The target is acyl carrier protein from Azospirillum: MDKSMERENVSTLLLEVMQSVFFDPGITIDDETVAEDVNGWDSLSHVRLLLAIEKKFSITIGPLEADRLKNVGELIDLIQKKMAG

The starting design is a 94-residue minibinder: SNKLKVLNKALEIFRALSKKAKGGKGSMFGGFDFDFDFDYDDLFNEDFLKEVAKDFGISLKEIKSFVDEVKEIPNIEMAFAYFVKFLRRELENQ

Predicted structure:
């Protein structure tokens, strides 16, 4: 069943979460975006971001899954995967 | 509550680790950039884990399983950050 959200929709919602968490409505992302590309993305805000993502998408992200991510594109893929079940 | 006291202690440890990482190397997405100055067993010592288990009402087995998972993360600041995330989520779930 197609209850999984389309990747573009995940990306749009993730961007909204990021803009809120980092207090910066000017943030833009693409699949190659890394934390160094985003002002205010540090270890503390990373935790806040992951918690906000878990709440927004009703998912749980484990520590090894989070640590293995290389960029925002992989984060979007992980979110989409977790929503599918 | 005792949960808040433990979380605040964990946040103090996290802030100390974060200051050390900013003076050195850090990556928010997984990668190599660490000094091997910290012993994970000293940071996640038995007495601390027992305090967390008691105050959060979580089995010691469950907490040790989580710690075993985060010990595989080479950046100790991020390993502890994920532990803080775990505690914050448990607090929210009540």
């Amino acid at each position: 069943m197609d209850k999984s959200m389309e990747r573009e929709n995940v990306s749009t919602l993730l961007l909204e979460v990021m803009q809120s968490v980092f207090f910066d409505p000017g943030i833009t992302i693409d699949d190659e975006t890394v934390a160094e590309d985003v002002n205010g993305w540090d270890s503390l805000s990373h935790v806040r971001l992951l918690l906000a993502i878990e709440k927004k998408f009703s998912i749980t992200i484990g520590p090894l899954e989070a640590d293995r991510l290389k960029n925002v594109g992989e984060l979007i893929d992980l979110i989409q995967k977790k929503m599918a079940g | 509550s005792n949960k808040l006291k433990v979380l605040n202690k964990a946040l103090e440890i996290f802030r100390a680790l974060s200051k050390k990482a900013k003076g050195g190397k850090g990556s928010m997405f997984g990668g190599f950039d660490f000094d091997f100055d910290f012993d994970y067993d000293d940071l996640f010592n038995e007495d601390f884990l027992k305090e967390v288990a008691k105050d959060f009402g979580i089995s010691l087995k469950e907490i040790k399983s989580f710690v075993d998972e985060v010990k595989e993360i080479p950046n100790i600041e991020m390993a502890f950050a994920y532990f803080v995330k775990f505690l914050r989520r448990e607090l929210e779930n009540q």

The site is mostly helical. One stretch of the target presents S43, L44, H46, V47, L50 and L51, bordered by the charged R48 and E54, and another presents P63, L64, A66 and D67. The binder lays helix 4 across this surface, with helix 1 at target L44, helix 3 at target P63, and a loop reaching toward target W41. All structures and outcomes here are computed, and none comes from an assay.

The model suggests that G31→K leaves affinity about where it was. Neither glycine nor lysine at this binder loop position keeps a contact with the target, so the added charge seems to have no partner. G31 stays.

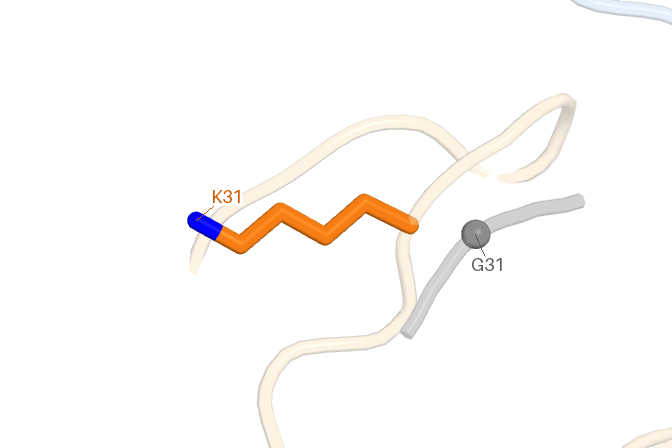
G31→K, with the old residue gray and the new one orange; target residues, blue in the close-ups, are too distant to appear here. Dashes in these pictures mark polar contacts in a single prediction; the discussion ignores those that don't recur across predictions.

The L91→F variant is predicted to perform better than the starting design and is carried forward. Neither side chain at this helix 4 position holds on to the target. Binder I73 gains packing against target L64, but the contacts offer no direct explanation.

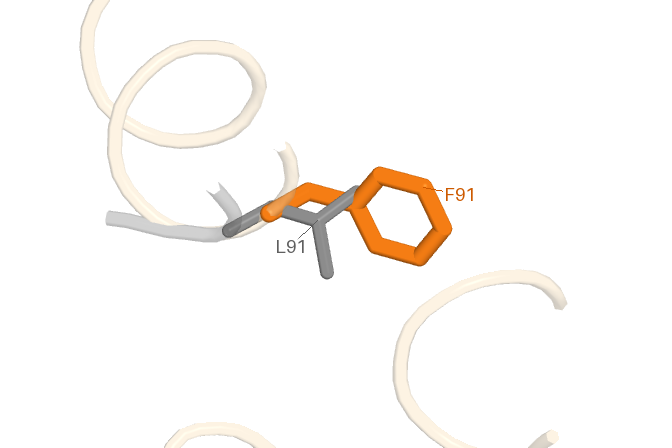
L91→F, with no target residue near enough to draw.

For A81→R, the computed binding is much weaker. The helix 4 alanine only grazes target V47, and with arginine the model cannot place the binder reliably. There is probably no room for a long, charged side chain here, and A81 stays.

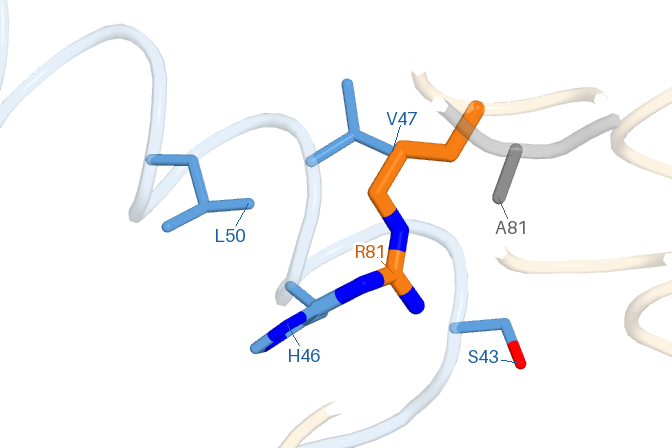
A81→R beside target S43, H46, V47 and L50.

Per the model, combining F14→M, Y82→I and R88→Q lowers affinity sharply. Beforehand, binder F14 rests on target S43 and L44, and binder R88 on target L51. Binder Y82 hydrogen-bonds to target H46 and lies against L50, P63, A66 and D67. The variant has no trustworthy bound structure and is dropped, with no way to apportion the blame.

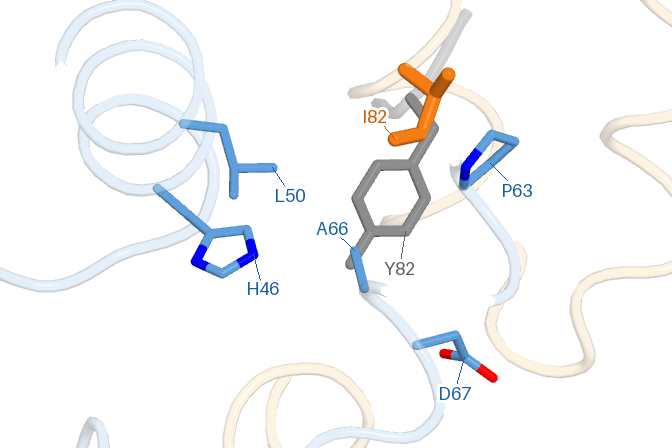
Y82→I among target H46, L50, P63, A66 and D67.

The prediction for F14→I, E69→D and R89→A is that binding falls steeply, and the set is discarded. Besides changing the contact with target L44, it shortens the glutamate lying on target P63 and L64, and removes the arginine that pairs with target E54 and hydrogen-bonds to T60. The resulting complex is too uncertain to show which change matters.

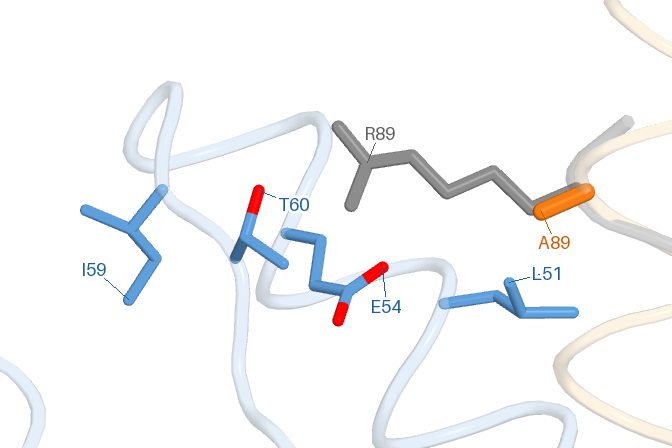
R89→A near target L51, E54, I59 and T60.

With F14→L, the best design so far is expected to be outperformed by a wide margin, so the leucine is adopted. It keeps the packing on target L44 and gives up S43. Binder S18 loses its hydrogen bond to that serine, while binder G30 gains a backbone hydrogen bond with target D67. Leucine may simply fit against target L44 better than a broad ring does.

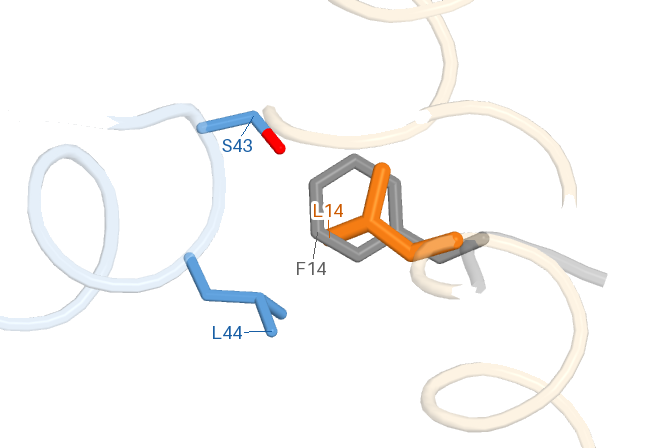
F14→L beside target S43 and L44.

The model suggests that F29→I makes little difference to affinity, and F29 is retained. The phenylalanine nestles among target V34, W41 and L69 through V72, whereas isoleucine has no lasting contact. Binder M28 and G30 lose contacts too, so this loop probably contributes less than its appearance suggests.

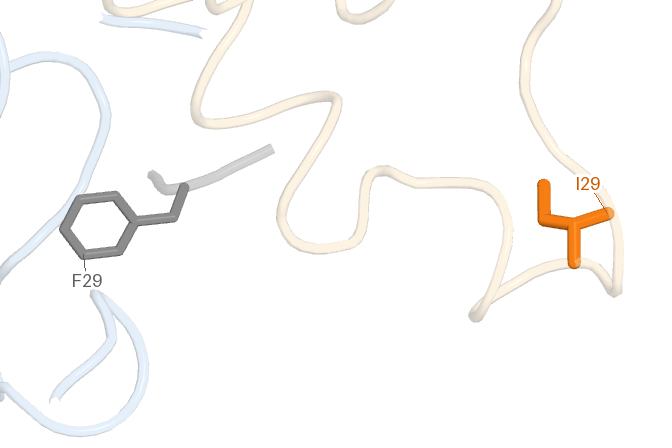
F29→I, with the old binder superimposed on the new pose and no target residue close enough to show.

The variant carrying M28→F, M78→K and K85→F is predicted to perform worse than the best design so far and is set aside. Binder residue 28 leaves the patch around target W41, and residue 78 abandons target S43 and H46 for a faint contact with D67. Phenylalanine at 85 still covers target V47, L50 and L51, but cannot reproduce lysine's salt bridge to E54 or its hydrogen bond to the I61 backbone. Any of these losses could contribute.

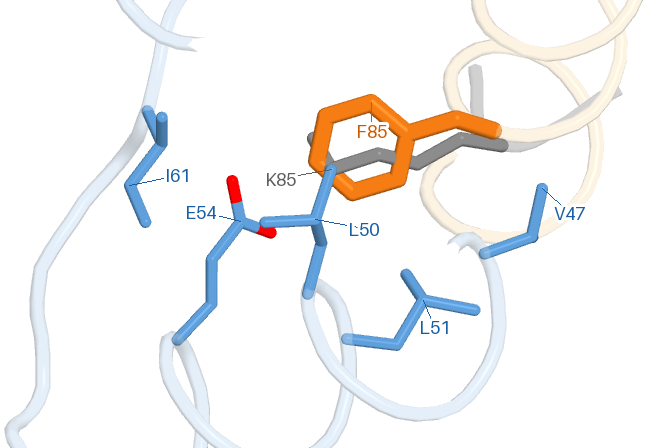
K85→F against target V47, L50, L51, E54 and I61.

Computed binding is weaker for L14→V, so leucine stays. Both residues pack against target L44, and the contacts alone do not separate them. Valine's shorter reach and β-branching may suit this helical position less well.

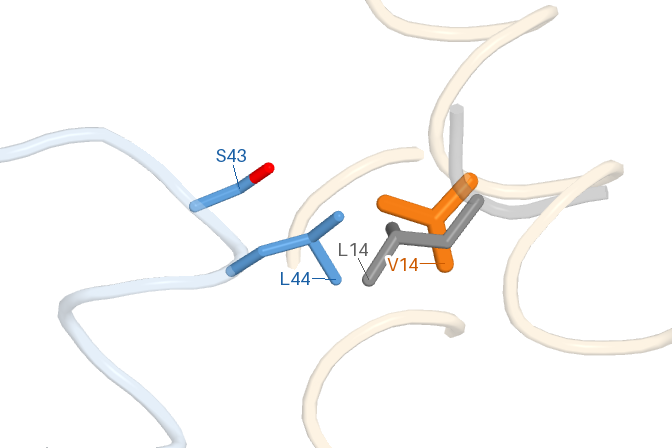
L14→V beside target S43 and L44.

Per the model, F66→E, E72→Q and R88→E together probably boost affinity, and all three are kept. Binder residue 66 largely withdraws from target P63, and residue 72 remains on target L64. Residue 88 trades packing on target L51 for a salt bridge with R48. Elsewhere, binder L11 reaches target L44, binder S18 and A81 engage target S43, and binder I73 leaves target L64. The charge pairing is an attractive explanation, but this variant does not isolate it.

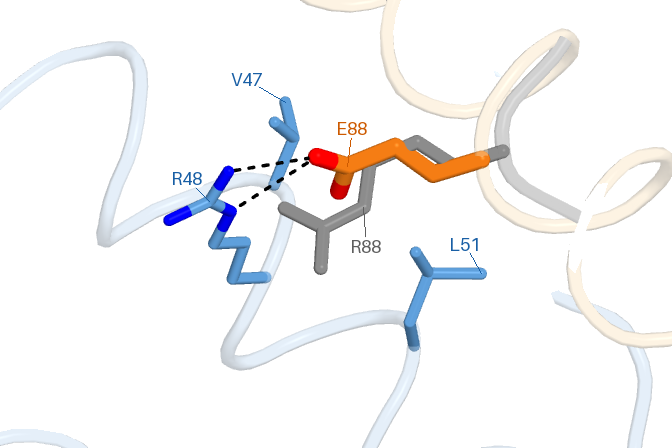
R88→E near target V47, R48 and L51.

For M28→P, predicted binding is flat, and methionine stays. In the best design so far, M28 no longer has a stable hold on the target, while proline settles against target A35, W41, D42 and H46. Once again, the loop's contacts seem to count for little.

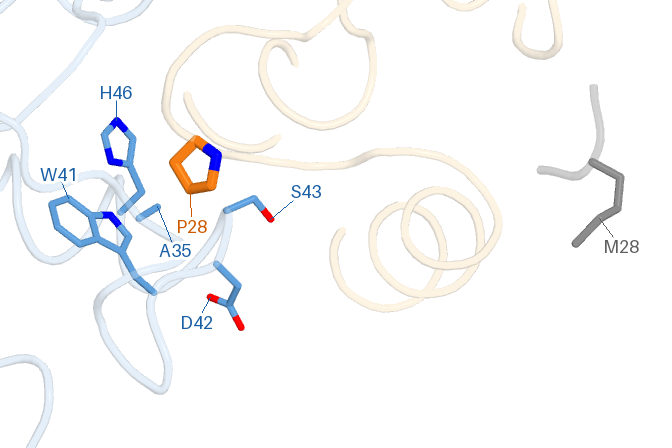
M28→P near target A35, W41, D42, S43 and H46, with the old binder superimposed on the new pose.

If Y82→Q is made, the best design so far is expected to remain the better binder. Tyrosine spans target V47, L50, P63 and A66 and hydrogen-bonds to H46, whereas glutamine keeps only P63. A smaller, polar side chain presumably leaves this greasy patch poorly covered.

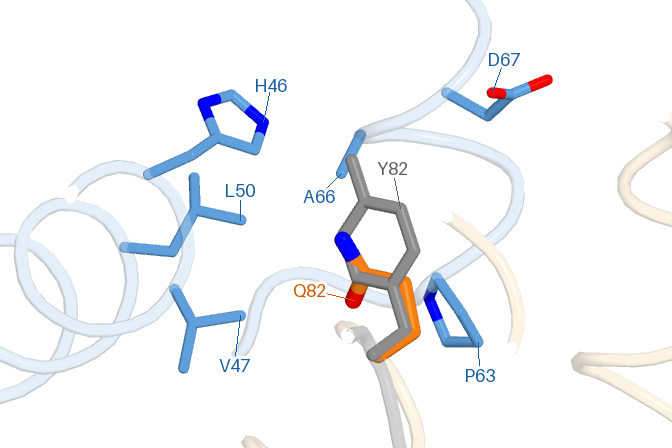
Y82→Q among target H46, V47, L50, P63, A66 and D67.

The model suggests that E77→Y leaves affinity far lower, and it is rejected. Both side chains hydrogen-bond to and lean on target S43. However, binder M78 loses target S43 and H46, and binder L11 loses target L44. Replacing the glutamate may unsettle how the neighbouring residues are seated.

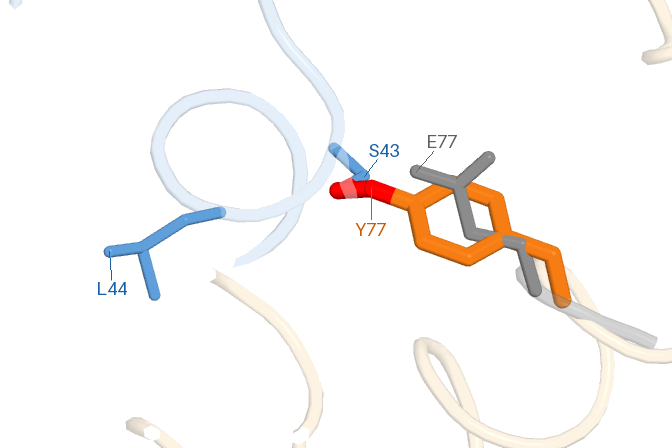
E77→Y beside target S43 and L44.

The E66→M variant is predicted to perform on par with the best design so far, so E66 remains. Both residues merely brush target P63 from helix 3, which may be why swapping a charge for a hydrophobic chain matters so little.

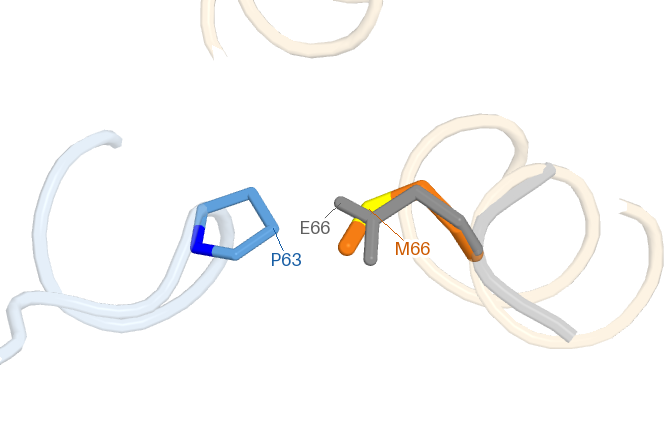
E66→M near target P63.

Computed binding is much weaker for E66→A, V70→M and E77→Q, and none is kept. Alanine loses the marginal contact with target P63, methionine maintains valine's packing there, and glutamine preserves the hydrogen bond to target S43. Binder L11, A81 and Y82 each lose packing, and binder R15 comes close to the like-charged target R48. Given the tyrosine result, the missing carboxylate at 77 is a suspect, though crowding at 70 is also possible.

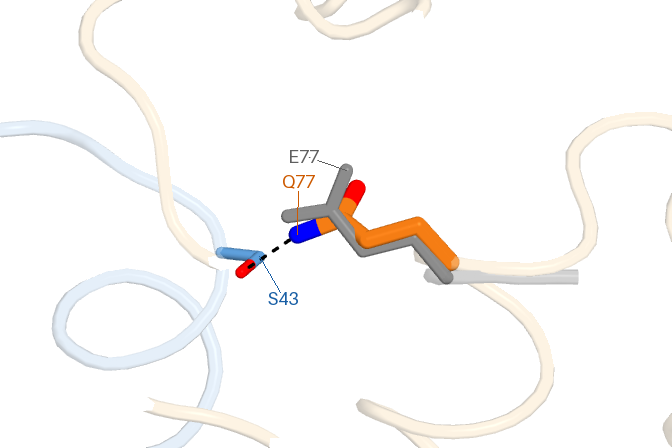
E77→Q beside target S43.

Per the model, E88→M probably does not alter affinity, and glutamate stays. Methionine gives up the salt bridge to target R48 and lies against target L51 instead. Either the two interactions are of similar value or neither contributes much.

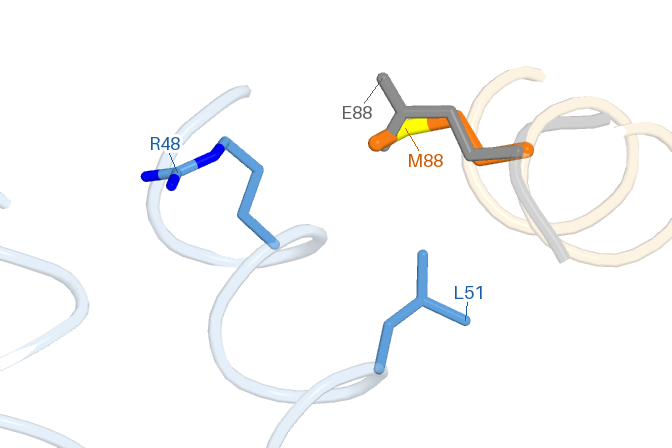
E88→M near target R48 and L51.

The prediction for E69→Y, E88→D and E92→I is that binding drops a long way, so the set is dropped. Tyrosine preserves the packing on target P63 and L64. Aspartate loses target R48 and sits against the hydrophobic L51, which binder R89 no longer contacts, while residue 92 loses a glancing contact with target K55. A short carboxylate beside leucine looks unfavorable, but the cause cannot be assigned to one mutation.

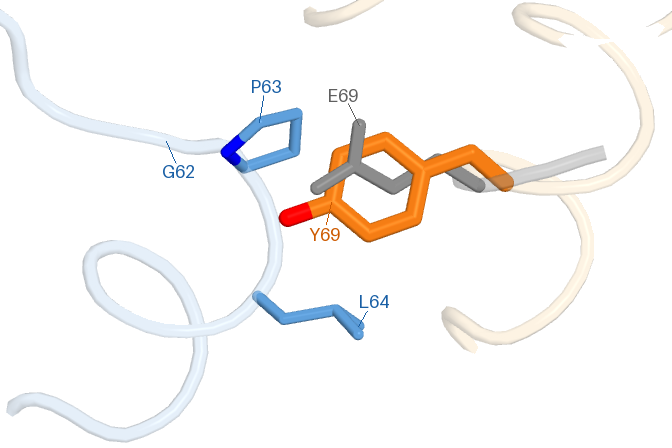
E69→Y beside target G62, P63 and L64.

With Y82→F, the best design so far is expected to be matched, and tyrosine is retained. Phenylalanine forfeits the hydrogen bond to target H46 but still covers V47, L50, P63 and A66. Taken with the glutamine result, this suggests that the ring matters more than the hydroxyl.

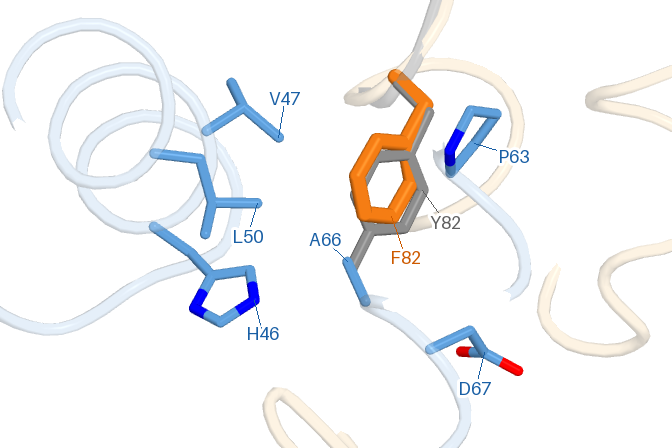
Y82→F among target H46, V47, L50, P63, A66 and D67.

The best design overall carries F14→L, F66→E, E72→Q, R88→E and L91→F. It is predicted to bind far better than the start, through a confidently modelled interface.

Its sequence is: SNKLKVLNKALEILRALSKKAKGGKGSMFGGFDFDFDFDYDDLFNEDFLKEVAKDFGISLKEIKSEVDEVKQIPNIEMAFAYFVKFLEREFENQ

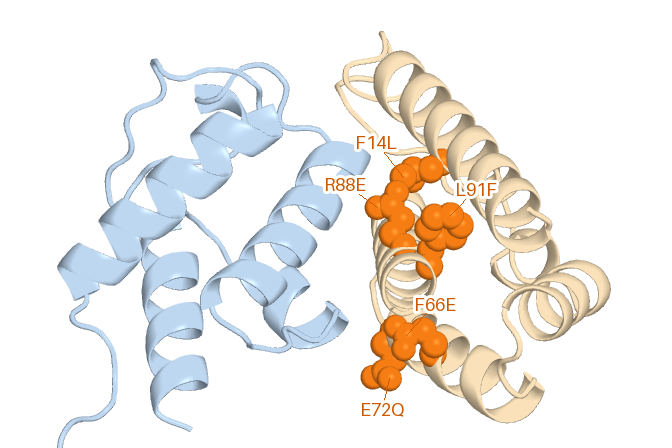
The final complex, with the target pale blue, the binder pale orange and the side chains that differ from the start as orange spheres.

Against this target, the predictions favor an interface built around binder helix 4: a small residue at 81, an aromatic ring at 82, and glutamate at 77 beside target S43. Binder M78 packs on target H46, and binder K85 and R89 combine packing on target L51 with salt bridges to E54. These three look worth preserving, although they were changed only in combinations. On helix 1, the predictions prefer leucine at 14 against target L44 over either phenylalanine or valine. They also favor phenylalanine at binder 91, for reasons the contacts leave unclear.

There is more freedom at binder 66 and 88, where glutamate and methionine fare alike, and the mutations tried in the loop at 28, 29 and 31 have little predicted effect. What the predictions warn against is a bulky charge at 81, a small polar replacement for the ring at 82, and giving up the glutamate at 77, even when its hydrogen bond appears to survive.